# Substitutions in a minibinder against a bacterial cytotoxin

The target is a bacterial cytotoxin, or possibly one domain of it.

Target sequence: MISRNFIIPKSIQKKLKKFPKEIRAKFYWALGILLKNPSYPSLRHKKIESSEDLWEFSITMNYRAVYKLLNENTVLITNIGTHDIL

The starting design is a 91-residue minibinder with a short strand and three helices.

Starting sequence: GEEEIDEDDIIFSSKREEQNLKIFIKYMAEIIADFVKEQRKKGKSAKEIKKGLRAKFKDFFKDLPPKIRRELLEILDKLADKILKEIEEAQ

A model of the two together, with the target as the first chain:
């Protein structure tokens, strides 16, 4: 099984602290689901069509995260926010 | 070239499930502690607080498959017992 690592940079951690604590907890929960079952329906996991290497998934109905594929094993979280902002 | 990984970054790895769970549990504990402290100020009993937490988390995780949600609620209930005991002993 190929290992996959999601990197949550300090800047993203700071952004999460500005959101409700429930959203922060759900972000880490959603990451766990994404690692085990990337096709899980509530994730609405998809590639961003205007980009070669950006993907998104849902934390809740209103909050989403964006990540960049760095290589086959490593993923970088690049943004989080509400649907309206993203 | 790969992006530089900072020592302060959090890494969620498919090969470190226990560590991933610890990060999630840490943040759930903060939510529980806030709820317990507020409900105690309102005079709620431990039984009432646990019932309120379970309702809160059942709604919070309503989009999860029922089996997974049920297992998570059991973990969070045990965590709530521990936090309640710690807060009661601090007073």
């Amino acid at each position: 099984m190929i290992s996959r690592n999601f990197i949550i940079p300090k800047s993203i951690q700071k952004k999460l602290k500005k959101f409700p604590k429930e959203i922060r907890a759900k972000f880490y929960w959603a990451l766990g689901i994404l690692l085990k079952n990337p096709s899980y329906p509530s994730l609405r996991h998809k590639k961003i069509e205007s980009s070669e290497d950006l993907w998104e998934f849902s934390i809740t109905m209103n909050y989403r995260a964006v990540y960049k594929l760095l290589n086959e094993n490593t993923v970088l979280i690049t943004n989080i926010g509400t649907h309206d902002i993203l | 070239g790969e992006e530089e990984i900072d020592e302060d970054d959090i890494i969620f790895s498919s090969k470190r499930e226990e560590q991933n769970l610890k990060i999630f549990i840490k943040y759930m504990a903060e939510i529980i502690a806030d709820f317990v402290k507020e409900q105690r100020k309102k005079g709620k009993s431990a039984k009432e607080i646990k019932k309120g937490l379970r309702a809160k988390f059942k709604d919070f995780f309503k989009d999860l498959p029922p089996k997974i949600r049920r297992e998570l609620l059991e973990i969070l209930d045990k965590l709530a017992d521990k936090i309640l005991k710690e807060i009661e002993e601090a007073q």

The site combines the target's strand from N5 to I8, its flanking loops, and a helical surface running from K21 to K36. The binder pairs its own strand with the target's and lays its helices against that surface.

All structures and binding changes here come from a computational model that evaluates predicted interfaces, and none is measured. Each mutant is compared with the parent, the best design up to that point.

## F to R at position 12, K to I at position 15, F to A at position 60

This mutant ranks far worse, and the model cannot place it reliably. In the parent, strand residue F12 lies against the target's I8, Y28, L31 and L35, loop residue K15 touches target S3, and F60 in the second helix meets target E22 and K26. A charge in a hydrophobic patch and a lost ring are both plausible costs, but their shares are unknown.

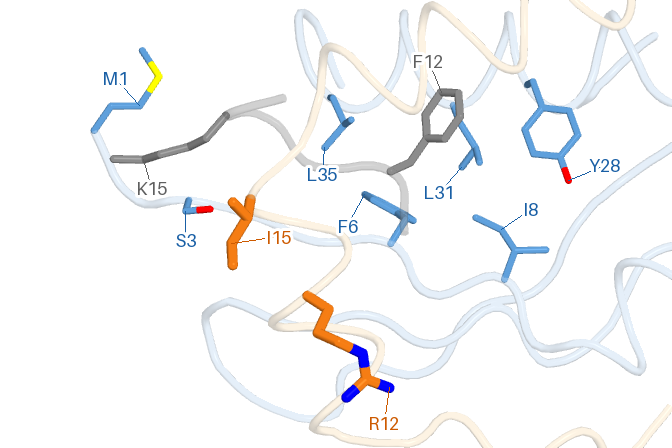
F to R at position 12 and K to I at position 15, laid onto the parent's pose near target S3, I8, Y28, L31 and L35, with old side chains gray, new ones orange and target residues blue. The close-ups each come from a single predicted structure, whose polar contacts are dashed; only those that persist from model to model count as bonds in the text.

## Y to F at position 27

Predicted binding is improved, and this mutant becomes the parent. Either ring, projecting from the binder's first helix, rests on the target's R24, A25 and Y28. The tyrosine has no hydrogen bond to the target, so removing its hydroxyl may spare the cost of burying a polar group.

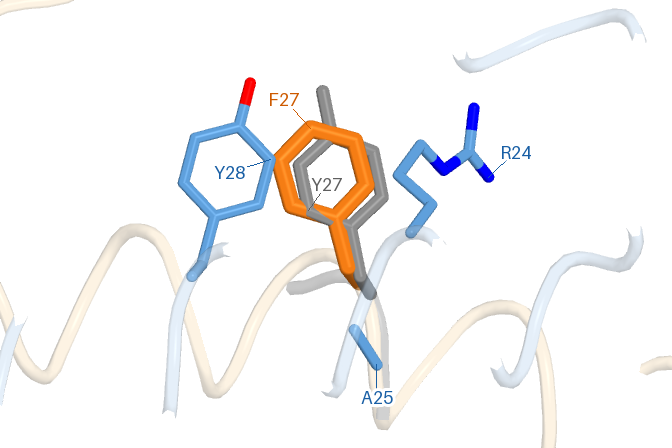
Y to F at position 27, with target R24, A25 and Y28.

## F to Y at position 60

Adding this hydroxyl is predicted to be very harmful. The parent's F60 sits against target E22 and K26 and hydrogen-bonds to K26 through its backbone, whereas the mutant has no dependable pose. The site may lack room for the hydroxyl or a partner to satisfy it.

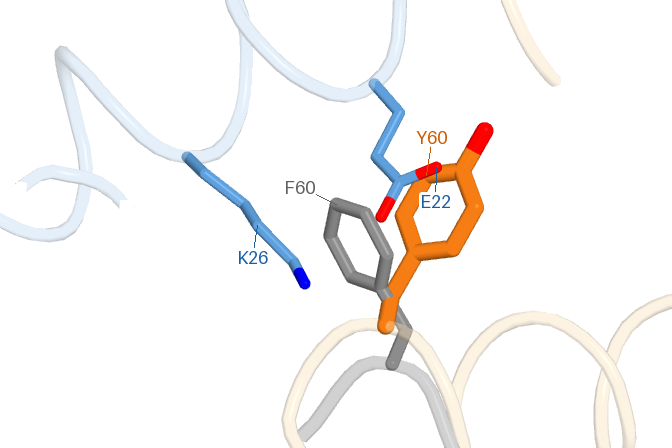
F to Y at position 60, with target E22 and K26.

## E to P at position 3

Predicted binding is essentially unchanged, so the parent stays. Neither side chain in the binder's opening loop holds a lasting contact with the target, which probably explains the tolerance.

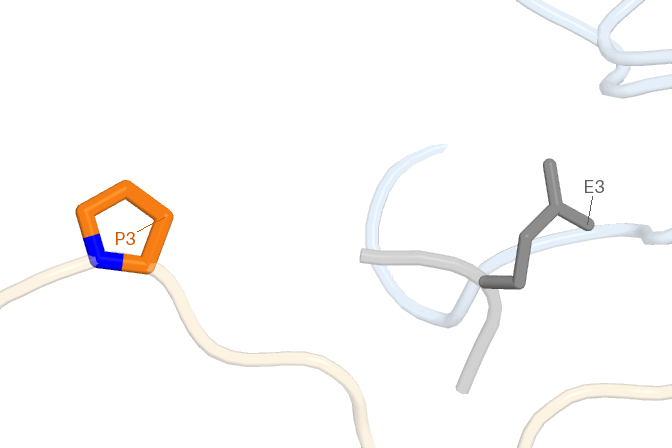
E to P at position 3, with the old binder laid onto the new pose and no target residue near enough to draw.

## I to Y at position 11, F to L at position 24, F to L at position 60

The modelled interaction gets much weaker. On the binder's strand, Y11 touches target I7 where I11 touched N5. In the first helix, L24 keeps target W29 but loses A25, while L60 retains the partners of F60. Smaller side chains may fill the helical interface less well, though no substitution is isolated.

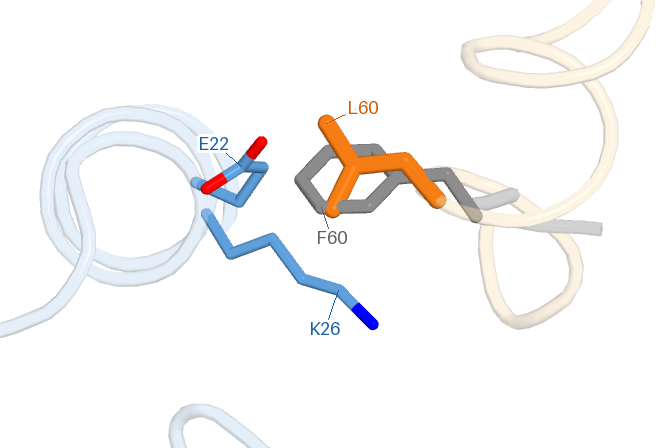
F to L at position 60, with target E22 and K26.

## F to L at position 24, D to K at position 34, F to R at position 60

This combination is expected to be a much weaker binder. Binder L24 trades target A25 for Y28, and the charge reversal at 34 removes a salt bridge to target K21. Binder R60 pairs with target E22, but the binder's K56 loses that same partner, and R60 also brings positive charge close to target K26. The altered charges probably contribute to the loss.

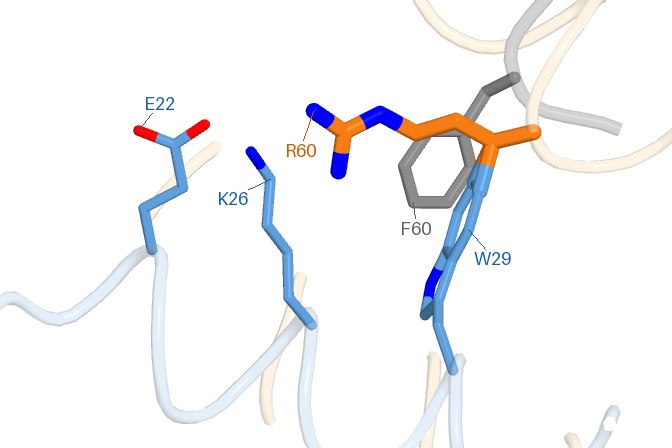
F to R at position 60, with the old binder laid onto the new pose, beside target E22, K26 and W29.

## I to V at position 23

The substitution is predicted to be harmless but brings no clear gain, and is not kept. Valine in the binder's first helix still reaches target Y28, so isoleucine's extra carbon seems dispensable.

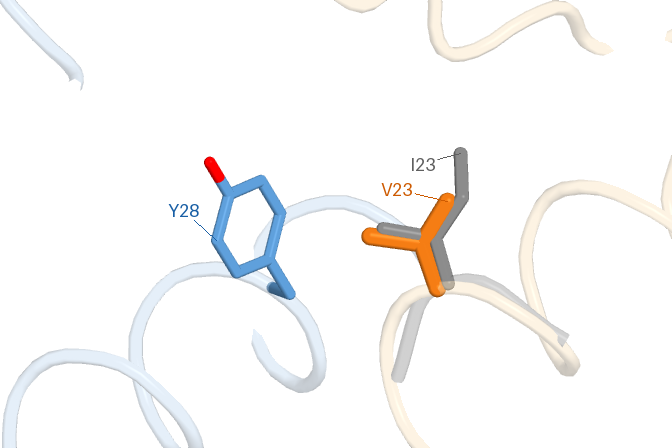
I to V at position 23, with target Y28.

## D to V at position 63

This mutant ranks worse. The backbone of binder D63, in the loop after the second helix, hydrogen-bonds to target Y40, while V63 only grazes that residue. Because the lost bond belongs to the backbone, valine may act by changing the loop's shape.

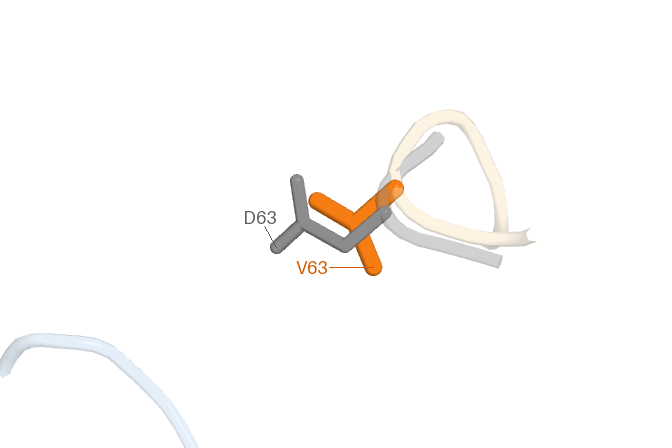
D to V at position 63, with no target residue close enough to show.

## S to V at position 14

Predicted binding is reduced. Just past the binder's strand, S14 bonds to the backbone of target R4 through both its own backbone and its hydroxyl. Valine keeps the backbone pairing and touches R4, but cannot replace the hydroxyl's bond, a likely cause of the loss. Binder K15 also loses target S3.

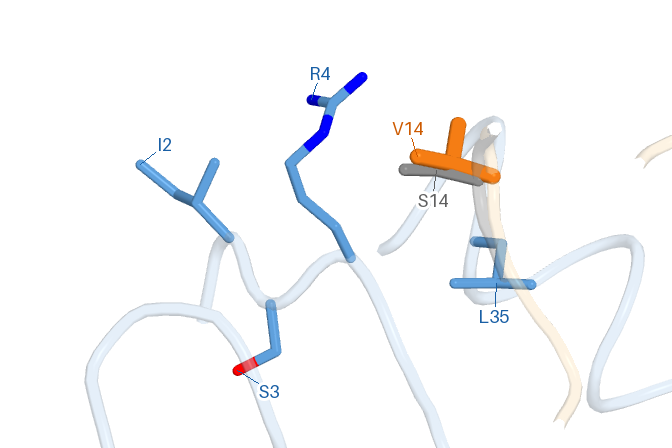
S to V at position 14, with target I2, S3, R4 and L35.

## D to F at position 34

The modelled interaction gets weaker. Phenylalanine in the binder's first helix still lies against target K21 but cannot form aspartate's salt bridge, suggesting that the charge matters here. A bridge between binder E17 and target K36 appears, as it does with V14, and again fails to compensate.

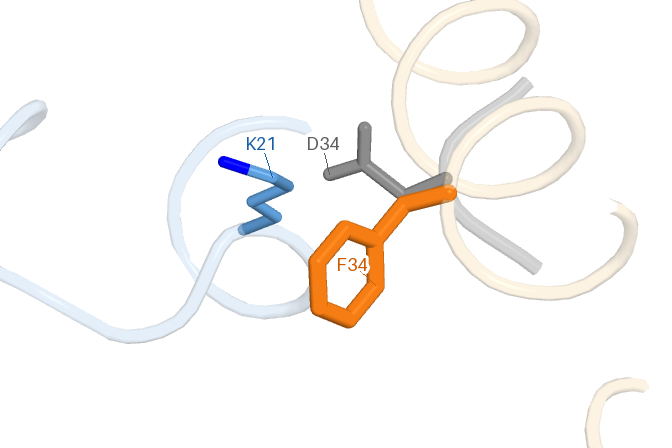
D to F at position 34, with target K21.

## I to T at position 11, E to H at position 30, F to I at position 60

Together these are predicted to be very harmful, leaving no trustworthy pose. In the parent, I11 touches target N5, E30 in the first helix forms a salt bridge with target R24, and F60 meets target E22 and K26. Losing the acid or the ring could each matter, but the effects cannot be separated.

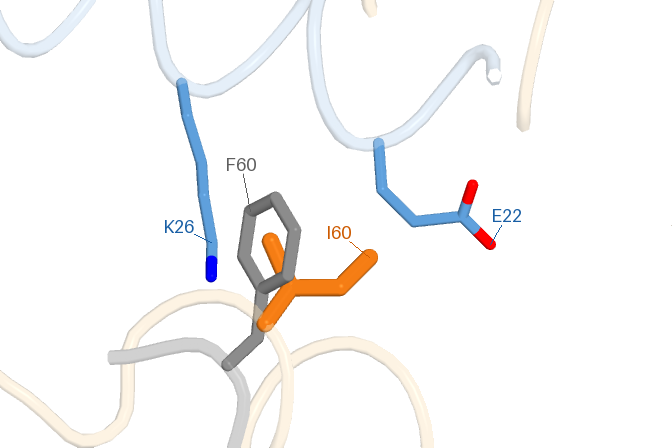
F to I at position 60, with target E22 and K26.

## S to D at position 13, E to R at position 17, L to Y at position 72

The mutant ranks far worse, and its placement is uncertain. The parent's S13 hydrogen-bonds from the strand to target N5, its E17 brushes target K36 from the first helix, and its L72 reaches target W29 from the third. Arginine near K36 could be repelled, although the contacts cannot show which substitution is responsible.

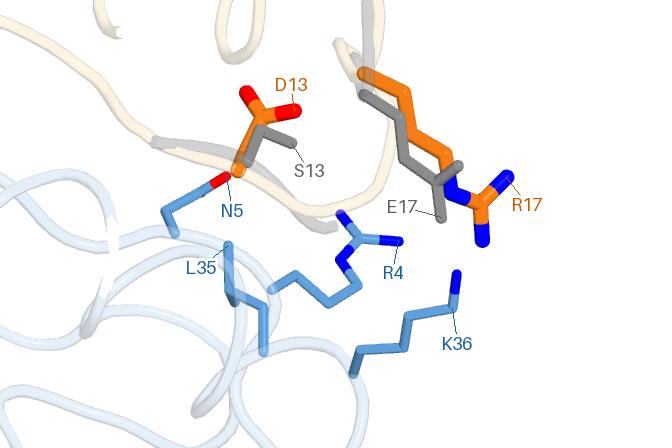
S to D at position 13 and E to R at position 17, with target R4, N5, L35 and K36.

## L to W at position 72

This mutant is expected to be a stronger binder and takes over as the parent. Like leucine, the binder's tryptophan contacts target W29, but its broad ring probably covers that side chain more fully. Binder F60 also shifts its packing from target E22 to A25, so a rearrangement may contribute.

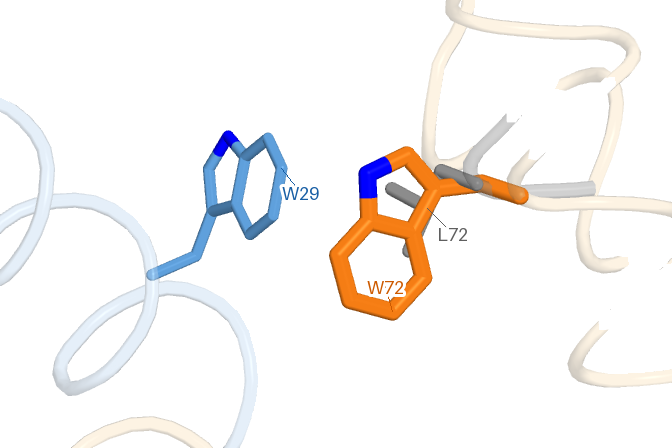
L to W at position 72, with target W29.

## F to M at position 12

The mutant ranks about level with the parent and is not carried forward. Binder M12 preserves the backbone pairing with target F6 and the contacts with Y28 and L31, while giving up G32 and L35. A flexible hydrophobic side chain appears sufficient for this patch.

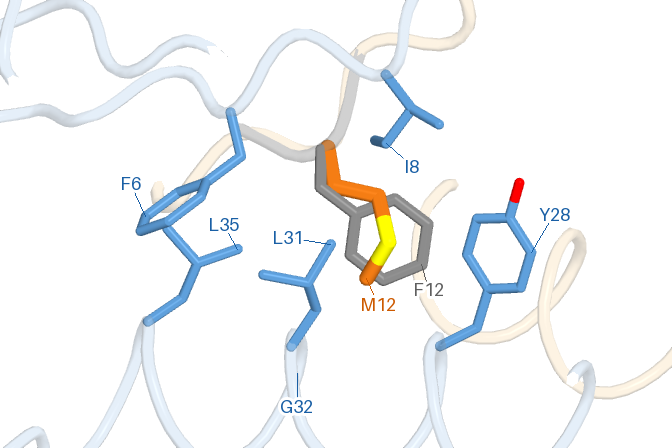
F to M at position 12, with target F6, I8, Y28, L31, G32 and L35.

## S to T at position 14, F to W at position 24, F to M at position 60

Predicted binding is greatly reduced. Binder T14 keeps serine's hydrogen bonds to target R4 and adds contact with L35. Binder W24 moves from target A25 to Y28 while holding W29, and M60 meets target E22 in place of A25. With the bonds at 14 intact, the helix substitutions are the likelier cause, though that is unproven.

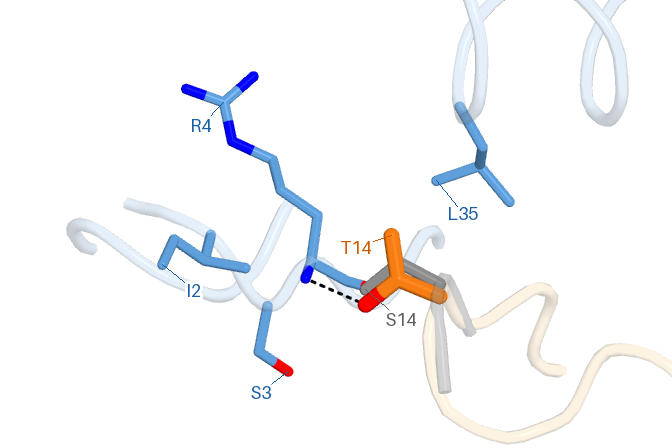
S to T at position 14, with target I2, S3, R4 and L35.

## I to H at position 5, E to R at position 7, K to D at position 15

The modelled interaction gets stronger, and all three loop substitutions pass into the new parent. Binder H5 loses isoleucine's contact with target I7, position 7 has no persistent partner before or after, and D15 only skims target S3, which K15 rested against. These contacts do not explain the gain. An acid at 15 might suit the target's basic N-terminal segment, but no substitution can be credited alone.

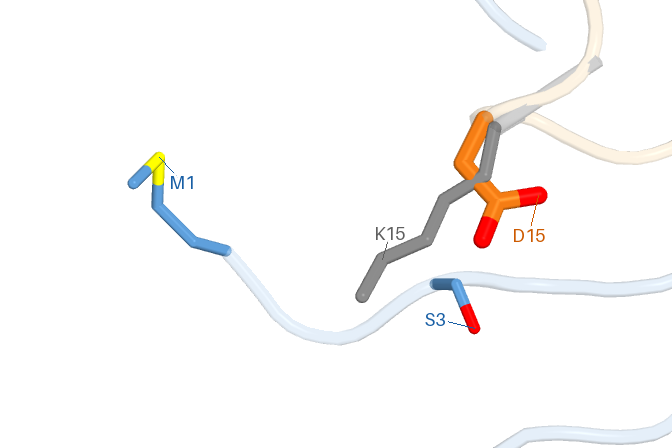
K to D at position 15, with target M1 and S3.

## I to V at position 11, W to F at position 72, A to L at position 80

This mutant is expected to be a much weaker binder. Binder V11 still touches target N5 and F72 still touches target W29, while position 80 in the third helix remains off the interface. Less coverage of W29 would fit the earlier gain from tryptophan, but L80 could also disturb the binder's own packing.

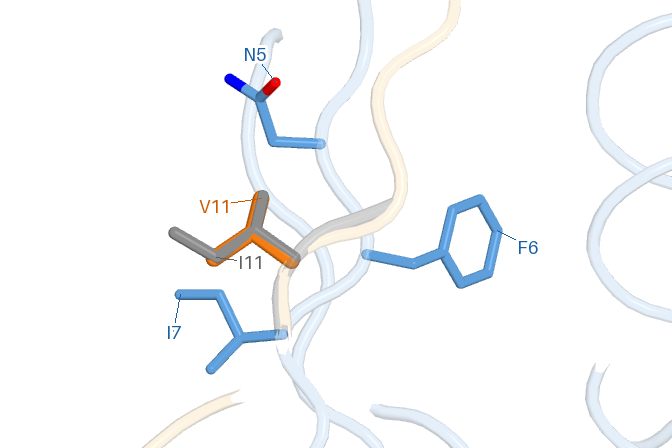
I to V at position 11, with target N5, F6 and I7.

## E to L at position 2, S to L at position 14, L to Q at position 64

The mutant ranks far worse. Binder L2, in the opening loop, makes only glancing contact with target I7. Binder L14 reaches target F6 and L35 but loses the hydroxyl bond to R4, and nearby the binder's I10 loses its packing against target I8 and Y28, and F12 loses L35. Loop residue Q64 keeps target W29 and adds hydrogen bonds to Y40 and S42. Disturbed strand packing may outweigh those additions.

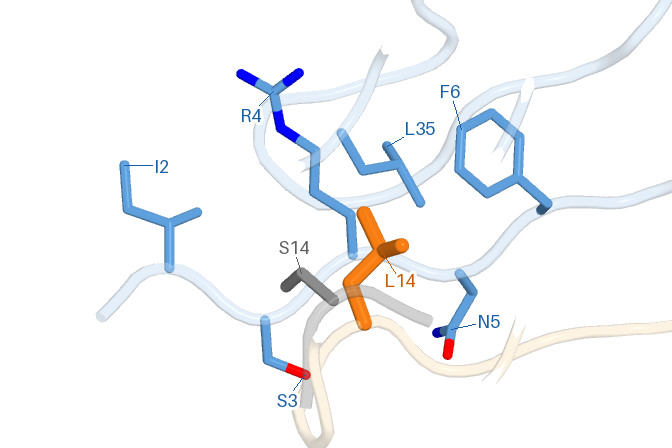
S to L at position 14, with target I2, S3, R4, N5, F6 and L35.

## The resulting design

The best design carries Y to F at position 27, L to W at position 72, and the joint substitutions I to H at position 5, E to R at position 7 and K to D at position 15. It ranks far better than the start and has a confidently predicted interface.

Final sequence: GEEEHDRDDIIFSSDREEQNLKIFIKFMAEIIADFVKEQRKKGKSAKEIKKGLRAKFKDFFKDLPPKIRREWLEILDKLADKILKEIEEAQ

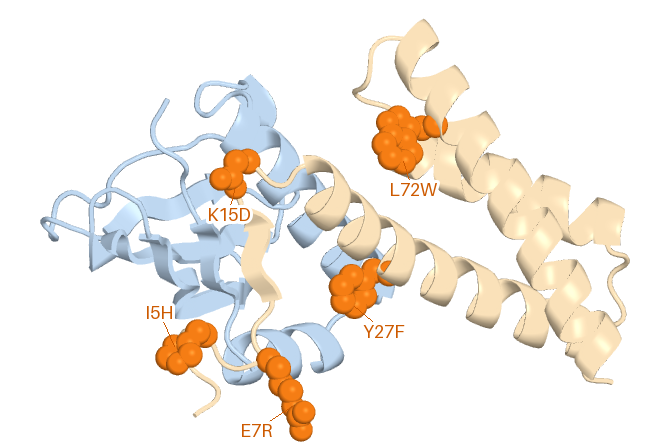
The whole final complex, with the target pale blue, the binder pale orange and side chains that differ from the start as orange spheres.

## What this target wants from a binder

The predictions favor a strand that pairs binder positions 10, 12 and 14 with the backbone of target I8, F6 and R4. Position 12 suits a hydrophobic side chain, F or M, against target Y28 and L31. Position 14 favors serine, whose hydroxyl bonds to the target backbone.

On the target's helical surface, the predictions favor nonpolar rings: binder F27 against R24, A25 and Y28, F60 against A25 and K26, and W72 against W29. Binder F24, F61 and L64 also surround W29, and either I or V serves at 23. Every mutant replacing F60 ranks far worse, though only tyrosine is tried alone.

Around this core, binder E17, E30, D34 and K56 complement target K36, R24, K21 and E22, with the evidence clearest for D34. The modelled results argue against hydroxyls on the rings at 27 and 60, and against hydrophobic replacements for S14, D34 or D63. Extra peripheral contacts do not reliably make up for disturbing these positions.